Tuning a nanobody against an Actinomadura helix-hairpin-helix protein

The starting design is a nanobody that sits with its CDR2 loop against a partly hydrophobic patch and its CDR3 side along the arginine-rich N-terminus of the target, a helix-hairpin-helix domain-containing protein from Actinomadura rubrisoli. All structures and binding effects described here are computed, not measured.

Target sequence: MVARRSSRRAEARQLAAADPMSAKQLGIGRRDLPGRSYDDGGLIDVNRVPAEIFTHFSGVTAEKAAHVIAVRTSLGGAFSSVEELMAMVELPPDLLDEVAEYAIIIR

Starting nanobody: QVQLVESGGGLVQSGDSLRLSCTASGRIVSINEAGWYRQAPGKRRELVADIGRGGFTFYADSVKGRFTISRDNTKDTVYLQMNSLKPEDTAVYYCNADLKDDKYEYWGKGTQVTVSS

Predicted complex (target, then binder):
Amino acid sequence: MVARRSSRRAEARQLAAADPMSAKQLGIGRRDLPGRSYDDGGLIDVNRVPAEIFTHFSGVTAEKAAHVIAVRTSLGGAFSSVEELMAMVELPPDLLDEVAEYAIIIR
Amino acid sequence: QVQLVESGGGLVQSGDSLRLSCTASGRIVSINEAGWYRQAPGKRRELVADIGRGGFTFYADSVKGRFTISRDNTKDTVYLQMNSLKPEDTAVYYCNADLKDDKYEYWGKGTQVTVSS
Repeated sequence: MVARRSSRRAEARQLAAADPMSAKQLGIGRRDLPGRSYDDGGLIDVNRVPAEIFTHFSGVTAEKAAHVIAVRTSLGGAFSSVEELMAMVELPPDLLDEVAEYAIIIR
Repeated sequence: QVQLVESGGGLVQSGDSLRLSCTASGRIVSINEAGWYRQAPGKRRELVADIGRGGFTFYADSVKGRFTISRDNTKDTVYLQMNSLKPEDTAVYYCNADLKDDKYEYWGKGTQVTVSS
């Protein structure tokens, strides 16, 4: 039996908050990587995924995805929060809920 | 009681296309997030593709560029378009979904896809 996607995301977020090193080692947020054993329910580590992954959000073009990476670089290589990502990249407001649902920042 | 019903499976030749459909029925429903999984004999069930409420999609590397997940909310249906099929795509394909106003996650009974060389 596969647990619900949202429950898997919640569990993964709890692990990442408690033990960021283990979360990174398990590949939490790295759907772009093959061979992951931990099912995180589809989380996206916005500070580690390649630009391509951002195009998986509806209406995000390759050009906008490249802009996400450029903004990340201008902030010293990392967004400090999902709110910062949304504000600095100027993503459409109707994506807010979905980005918040899947985005994770692992310290 | 809500049910997910898959259709569109079958026996095809390498290089062919198939379109799978998964429809939620029962009470008035609204699919929240959904996915397609597959299980080949002797293997673990694996995620093929999923789609979020707002249209966020993800694909396994083995199907990326060949398969497309989509949804039609007016019909409470999720689709998997499978192009350039290969023998290694042979599996039972399962639809999985949860619903907007429901705390449960549902699975279909599966539909067989067989790709001959």

Numbering runs sequentially along each chain rather than by an antibody scheme, and residues belong to the binder unless marked as the target's.

Glu33 lies against target Arg5, forms a salt bridge with target Arg9 and hydrogen-bonds to target Tyr102. Phe56 nestles among target Ile44, His56, Phe57, Glu98 and Tyr102. Asp50 and Phe58 meet target Arg31, Lys64 pairs with target Glu52, and Glu105 and Trp107 rest on target Arg4 and Val2, respectively.

Design 1. Problem: What does F58K + D102Y + K103E, spanning CDR2 and CDR3, do? Solution: Computed binding goes down. Phe58 originally leans on target Arg31, while Asp102 has no stable partner and Lys103 only grazes target Arg4. The variant cannot be placed reliably, and no single edit can be blamed.

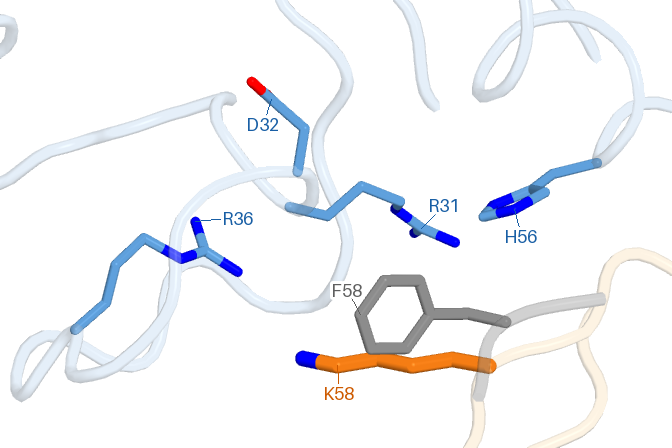
F58K near target Arg31 and His56, with the old side chain gray, the new one orange and target residues blue. These views use one predicted model apiece and draw its polar contacts as dashes; the discussion ignores those that don't recur across predictions.

Design 2. Problem: How does D50R, a charge reversal in CDR2, fare? Solution: It is a far poorer predicted binder. Asp50 forms a salt bridge with target Arg31, whereas the variant has no dependable binding mode. Arginine probably turns that attraction into repulsion.

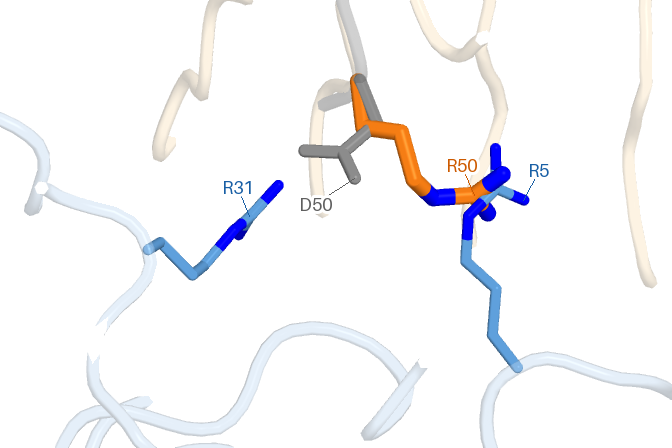
D50R overlaid on the earlier pose, with target Arg5 and Arg31.

Design 3. Problem: What follows from K103Y in CDR3? Solution: The modelled interaction gets weaker, and the pose becomes uncertain. Lys103 only brushes target Arg4, so its contacts do not explain the loss.

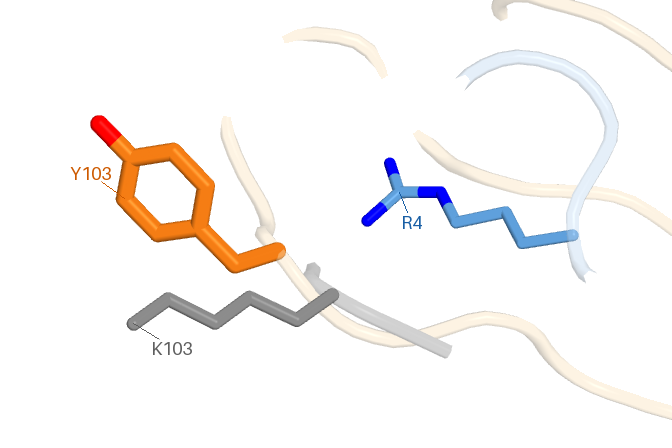
K103Y beside target Arg4.

Design 4. Problem: What happens when R53S shortens a CDR2 side chain? Solution: The edit is computed to be unfavorable. Arg53 hydrogen-bonds through its backbone to target Glu98. Serine could in principle do the same, yet no reliable pose emerges, perhaps because it is too small to cover the neighboring helix.

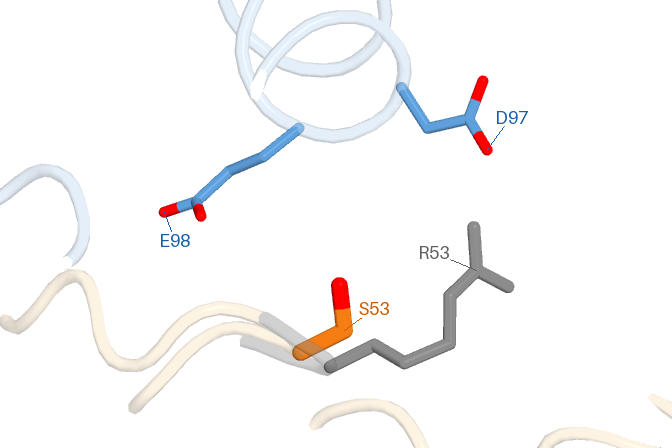
R53S near target Asp97 and Glu98.

Design 5. Problem: How does T57N, exchanging polar residues in CDR2, compare? Solution: It is inferior by the score. Thr57 makes backbone hydrogen bonds with target His56, but asparagine merely skims target His56 and Arg31. The Asp50 salt bridge and the bonds from Gly54 and Phe56 to target Glu98 also vanish, suggesting that the β-branched threonine holds the loop in shape.

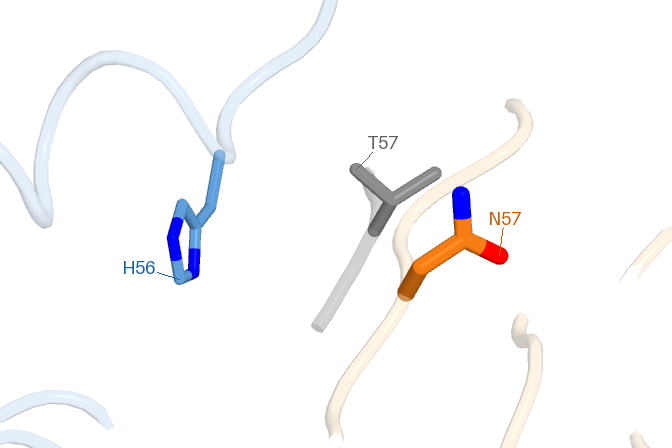
T57N beside target His56.

Design 6. Problem: What does R53I do in CDR2? Solution: Computed binding goes up, making this the best design so far. In place of arginine's backbone bond to target Glu98, Ile53 lies against target Glu101 and Tyr102 and bonds to the latter through its backbone. Gly54 switches from target Glu98 to target Ser58. A branched hydrocarbon plausibly suits the tyrosine ring and the aliphatic stem of the glutamate.

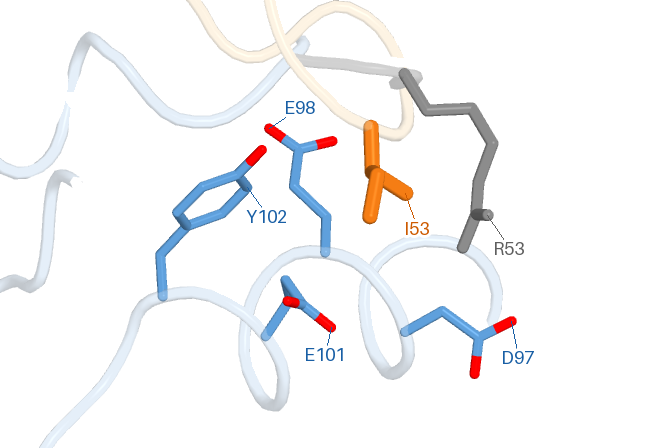
R53I with target Glu98, Glu101 and Tyr102.

Design 7. Problem: With Ile53 carried forward, how does E33I in CDR1 fare? Solution: The modelled interaction gets much weaker, with no trustworthy pose. Glu33 engages target Arg5, Arg9 and Tyr102, and isoleucine can supply neither its charge nor its side-chain hydrogen bond.

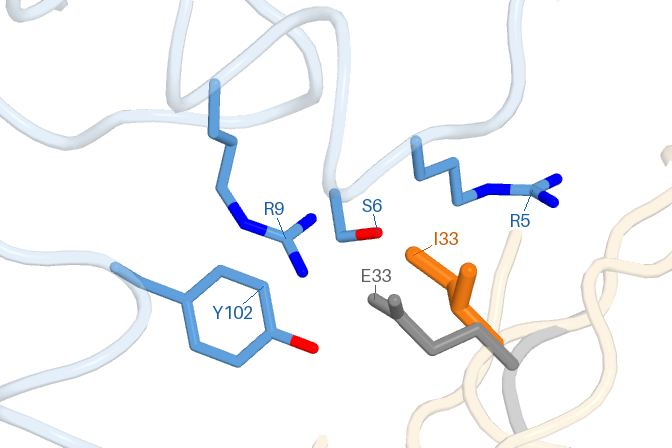
E33I overlaid on the earlier pose, with target Arg5, Arg9 and Tyr102.

Design 8. Problem: What comes of trimming one carbon with I53V? Solution: The result is a poorer predicted binder. Valine keeps the contacts with target Glu101 and Tyr102, but in CDR3, Asp98 loses a salt bridge to target Arg4. The smaller side chain may fit less snugly, though the link to that loss is unclear.

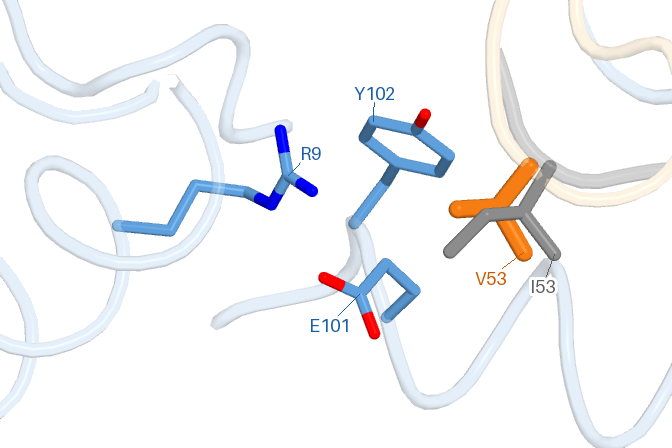
I53V near target Arg9, Glu101 and Tyr102.

Design 9. Problem: What does F58K do as a single edit? Solution: Computed binding goes down. Phe58 touches target Arg31 and Ile53, and lysine keeps only the arginine. Phe56 gains contact with target Arg31, while Asp50 leaves it for target Arg5. Thr57 loses a hydrogen bond to target His56, and Lys64 its salt bridge to target Glu52. In this setting, the rearrangement apparently costs more than it returns.

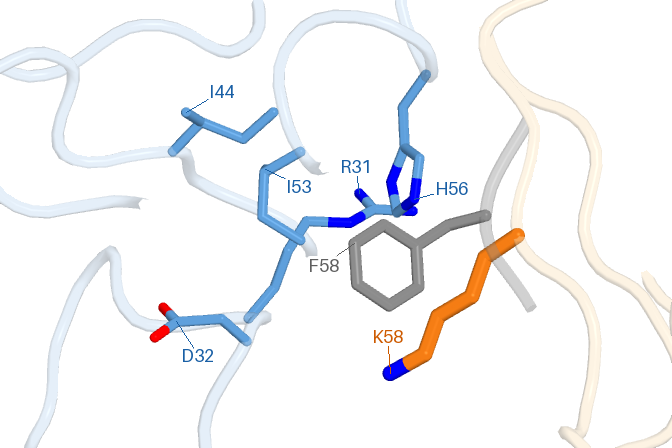
F58K with target Arg31, Ile53 and His56.

Design 10. Problem: How does the charge reversal K103E fare alone? Solution: The modelled interaction is essentially unchanged, and the edit is not kept. Lysine and glutamate both just graze target Arg4, probably too loosely for charge to matter.

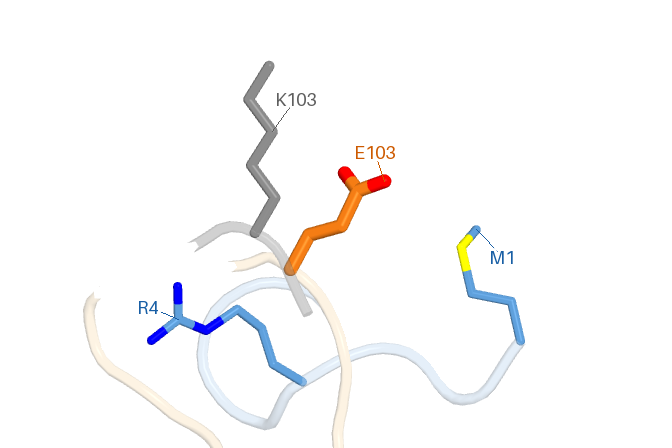
K103E near target Met1 and Arg4.

Design 11. Problem: What is the effect of Y104S in CDR3? Solution: It is computed to be unfavorable. Both side chains have only marginal contact with target Arg4, yet Asp98 loses its packing and salt bridge with that arginine, and Lys64 parts from target Glu52. The ring may help indirectly by supporting CDR3.

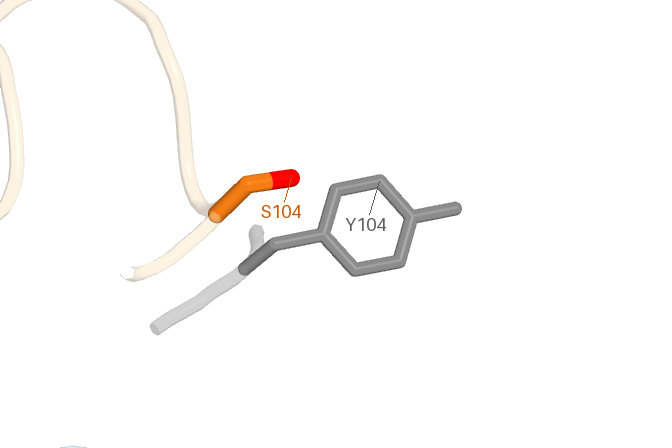
Y104S, with no target residue close enough to draw.

Design 12. Problem: How does E33Q, swapping an acid for its amide, compare? Solution: It is far inferior by the score and yields no convincing pose. Glutamine has glutamate's size and can hydrogen-bond, but cannot form the salt bridge to target Arg9. The negative charge therefore seems to be what matters.

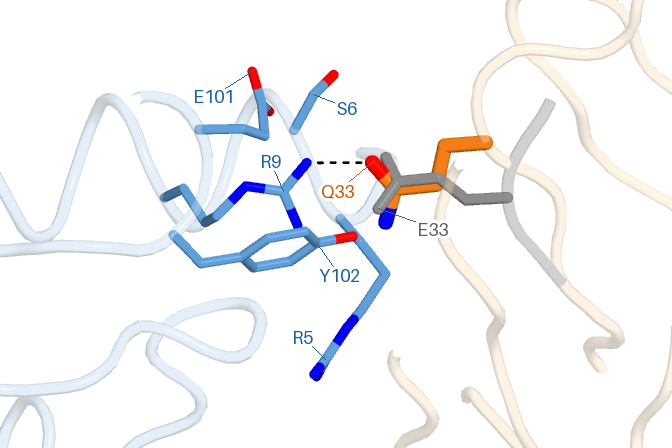
E33Q among target Arg5, Arg9 and Tyr102.

Design 13. Problem: What does E33S + F58E + Y104F do across the CDRs? Solution: Computed binding goes down sharply, leaving the complex poorly defined. The edits remove the charge facing target Arg9, the ring against target Arg31 and Ile53, and a hydroxyl from the tyrosine near target Arg4. Losing Glu33 could suffice, given designs 7 and 12, but the effects are not separated.

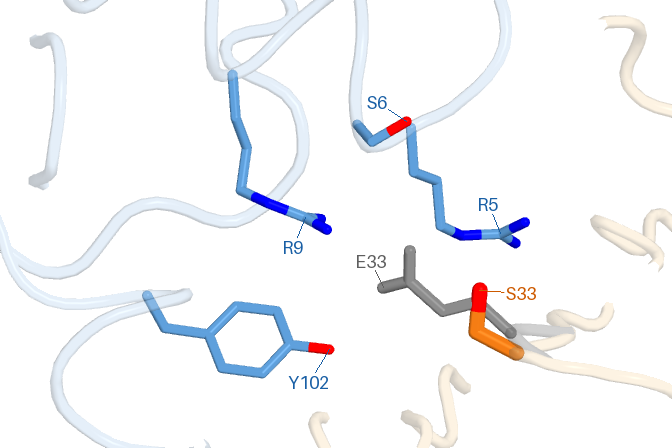
E33S overlaid on the earlier pose, with target Arg5, Arg9 and Tyr102.

Design 14. Problem: What happens when G55E adds a side chain in CDR2? Solution: This is a better predicted binder and becomes the best design so far. Gly55 hardly reaches target Ser58 and Glu98, whereas Glu55 rests on that serine and hydrogen-bonds to it through the backbone. Phe56 also gains a backbone bond to target Ser58, while Gly54 loses its own and Thr57 loses one to target His56. With no new salt bridge, the benefit more likely reflects fit than charge.

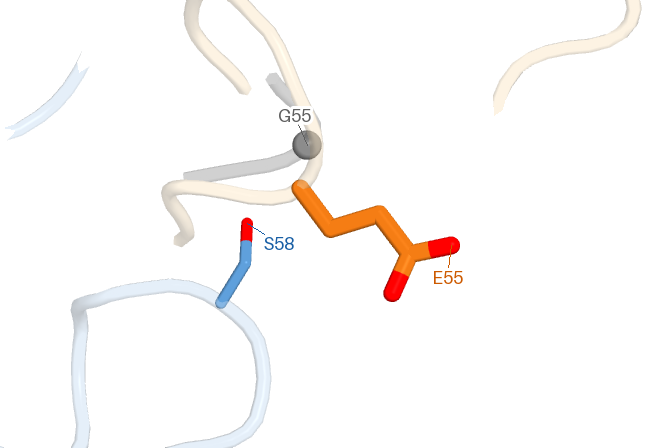
G55E beside target Ser58.

Design 15. Problem: How does F58K + D102Y + K103E fare with Ile53 and Glu55 in place? Solution: The modelled interaction gets stronger, and all three edits are kept. Lys58 covers target Arg31 and His56 as Phe58 did, and adds a hydrogen bond to the arginine's backbone. Tyr102 preserves the backbone bond that Asp102 has by now formed with target Arg4, and Glu103 goes from grazing that arginine to pairing with it backbone to backbone. Asp98 trades its salt bridge with target Arg4 for contacts with target Arg5. Phe56 gains target Arg31 but drops its bond to target Ser58, and Asp50 lets go of target Arg31. No single edit earns the credit, and the contrast with design 1 suggests that the earlier CDR2 edits prepare the fit.

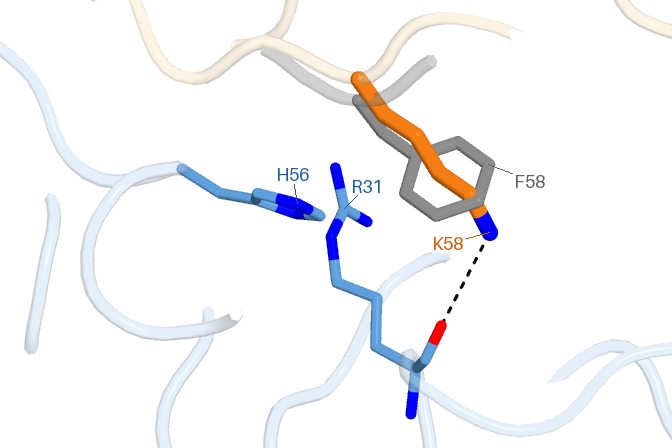
F58K with target Arg31 and His56.

Design 16. Problem: What follows from G52R + F56I + A97L, in CDR2 and CDR3? Solution: The combination is computed to be strongly unfavorable, with no credible pose. Gly52 and Ala97 lie at the margins of target Tyr102 and Arg5, respectively, while Phe56 is surrounded by target Arg31, Ile44, His56, Phe57, Glu98 and Tyr102. Crowding at the small positions or loss of the ring could each be responsible.

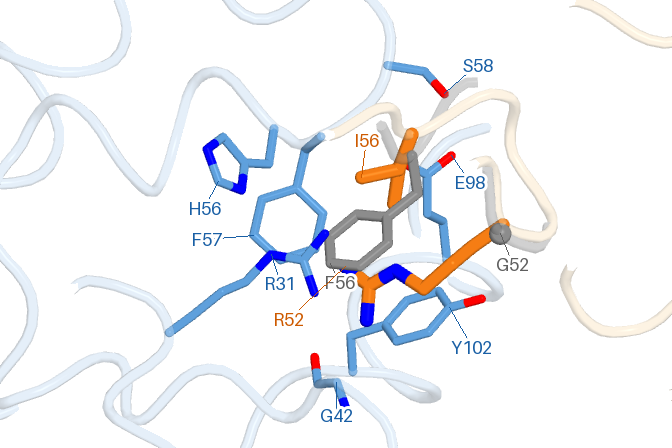
F56I and G52R overlaid on the earlier pose, with target His56, Phe57, Glu98 and Tyr102.

The best overall is design 15, carrying R53I + G55E + F58K + D102Y + K103E. It is a far better predicted binder than the start, and its interface is modelled with confidence.

Final nanobody: QVQLVESGGGLVQSGDSLRLSCTASGRIVSINEAGWYRQAPGKRRELVADIGIGEFTKYADSVKGRFTISRDNTKDTVYLQMNSLKPEDTAVYYCNADLKDYEYEYWGKGTQVTVSS

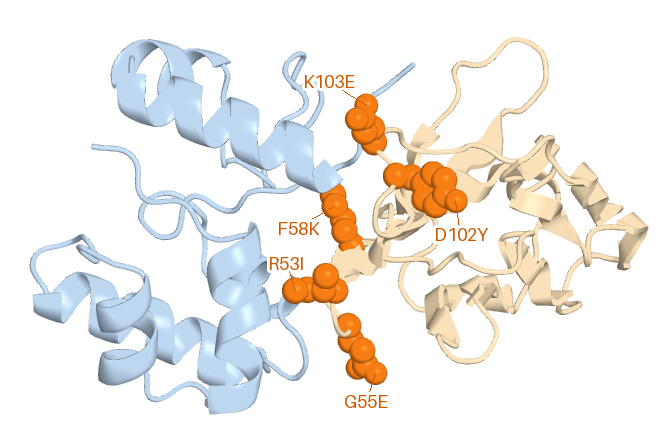
The final complex, with the target pale blue, the binder pale orange and the changed side chains as orange spheres.

For this target, the predictions favor acids facing the arginines: Glu33 at target Arg9, Asp50 and Asp98 at target Arg5, and Glu105 at target Arg8, although only the first two acids are tested by edits. In CDR2, they favor isoleucine at 53 against target Glu101 and Tyr102, glutamate at 55 against target Ser58, and threonine at 57 for backbone pairing with target His56. The aromatic Phe56 stays in its hydrophobic patch, though it is never edited alone. CDR3 follows the target's N-terminus through backbone bonds, with Tyr104 resting on target Met1 and Val2. Lys58, Tyr102 and Glu103 are favored only as a set, with Ile53 and Glu55 already present. The predictions argue against neutralizing position 33, putting a positive charge at 50, shrinking 53 or 104, and placing asparagine at 57.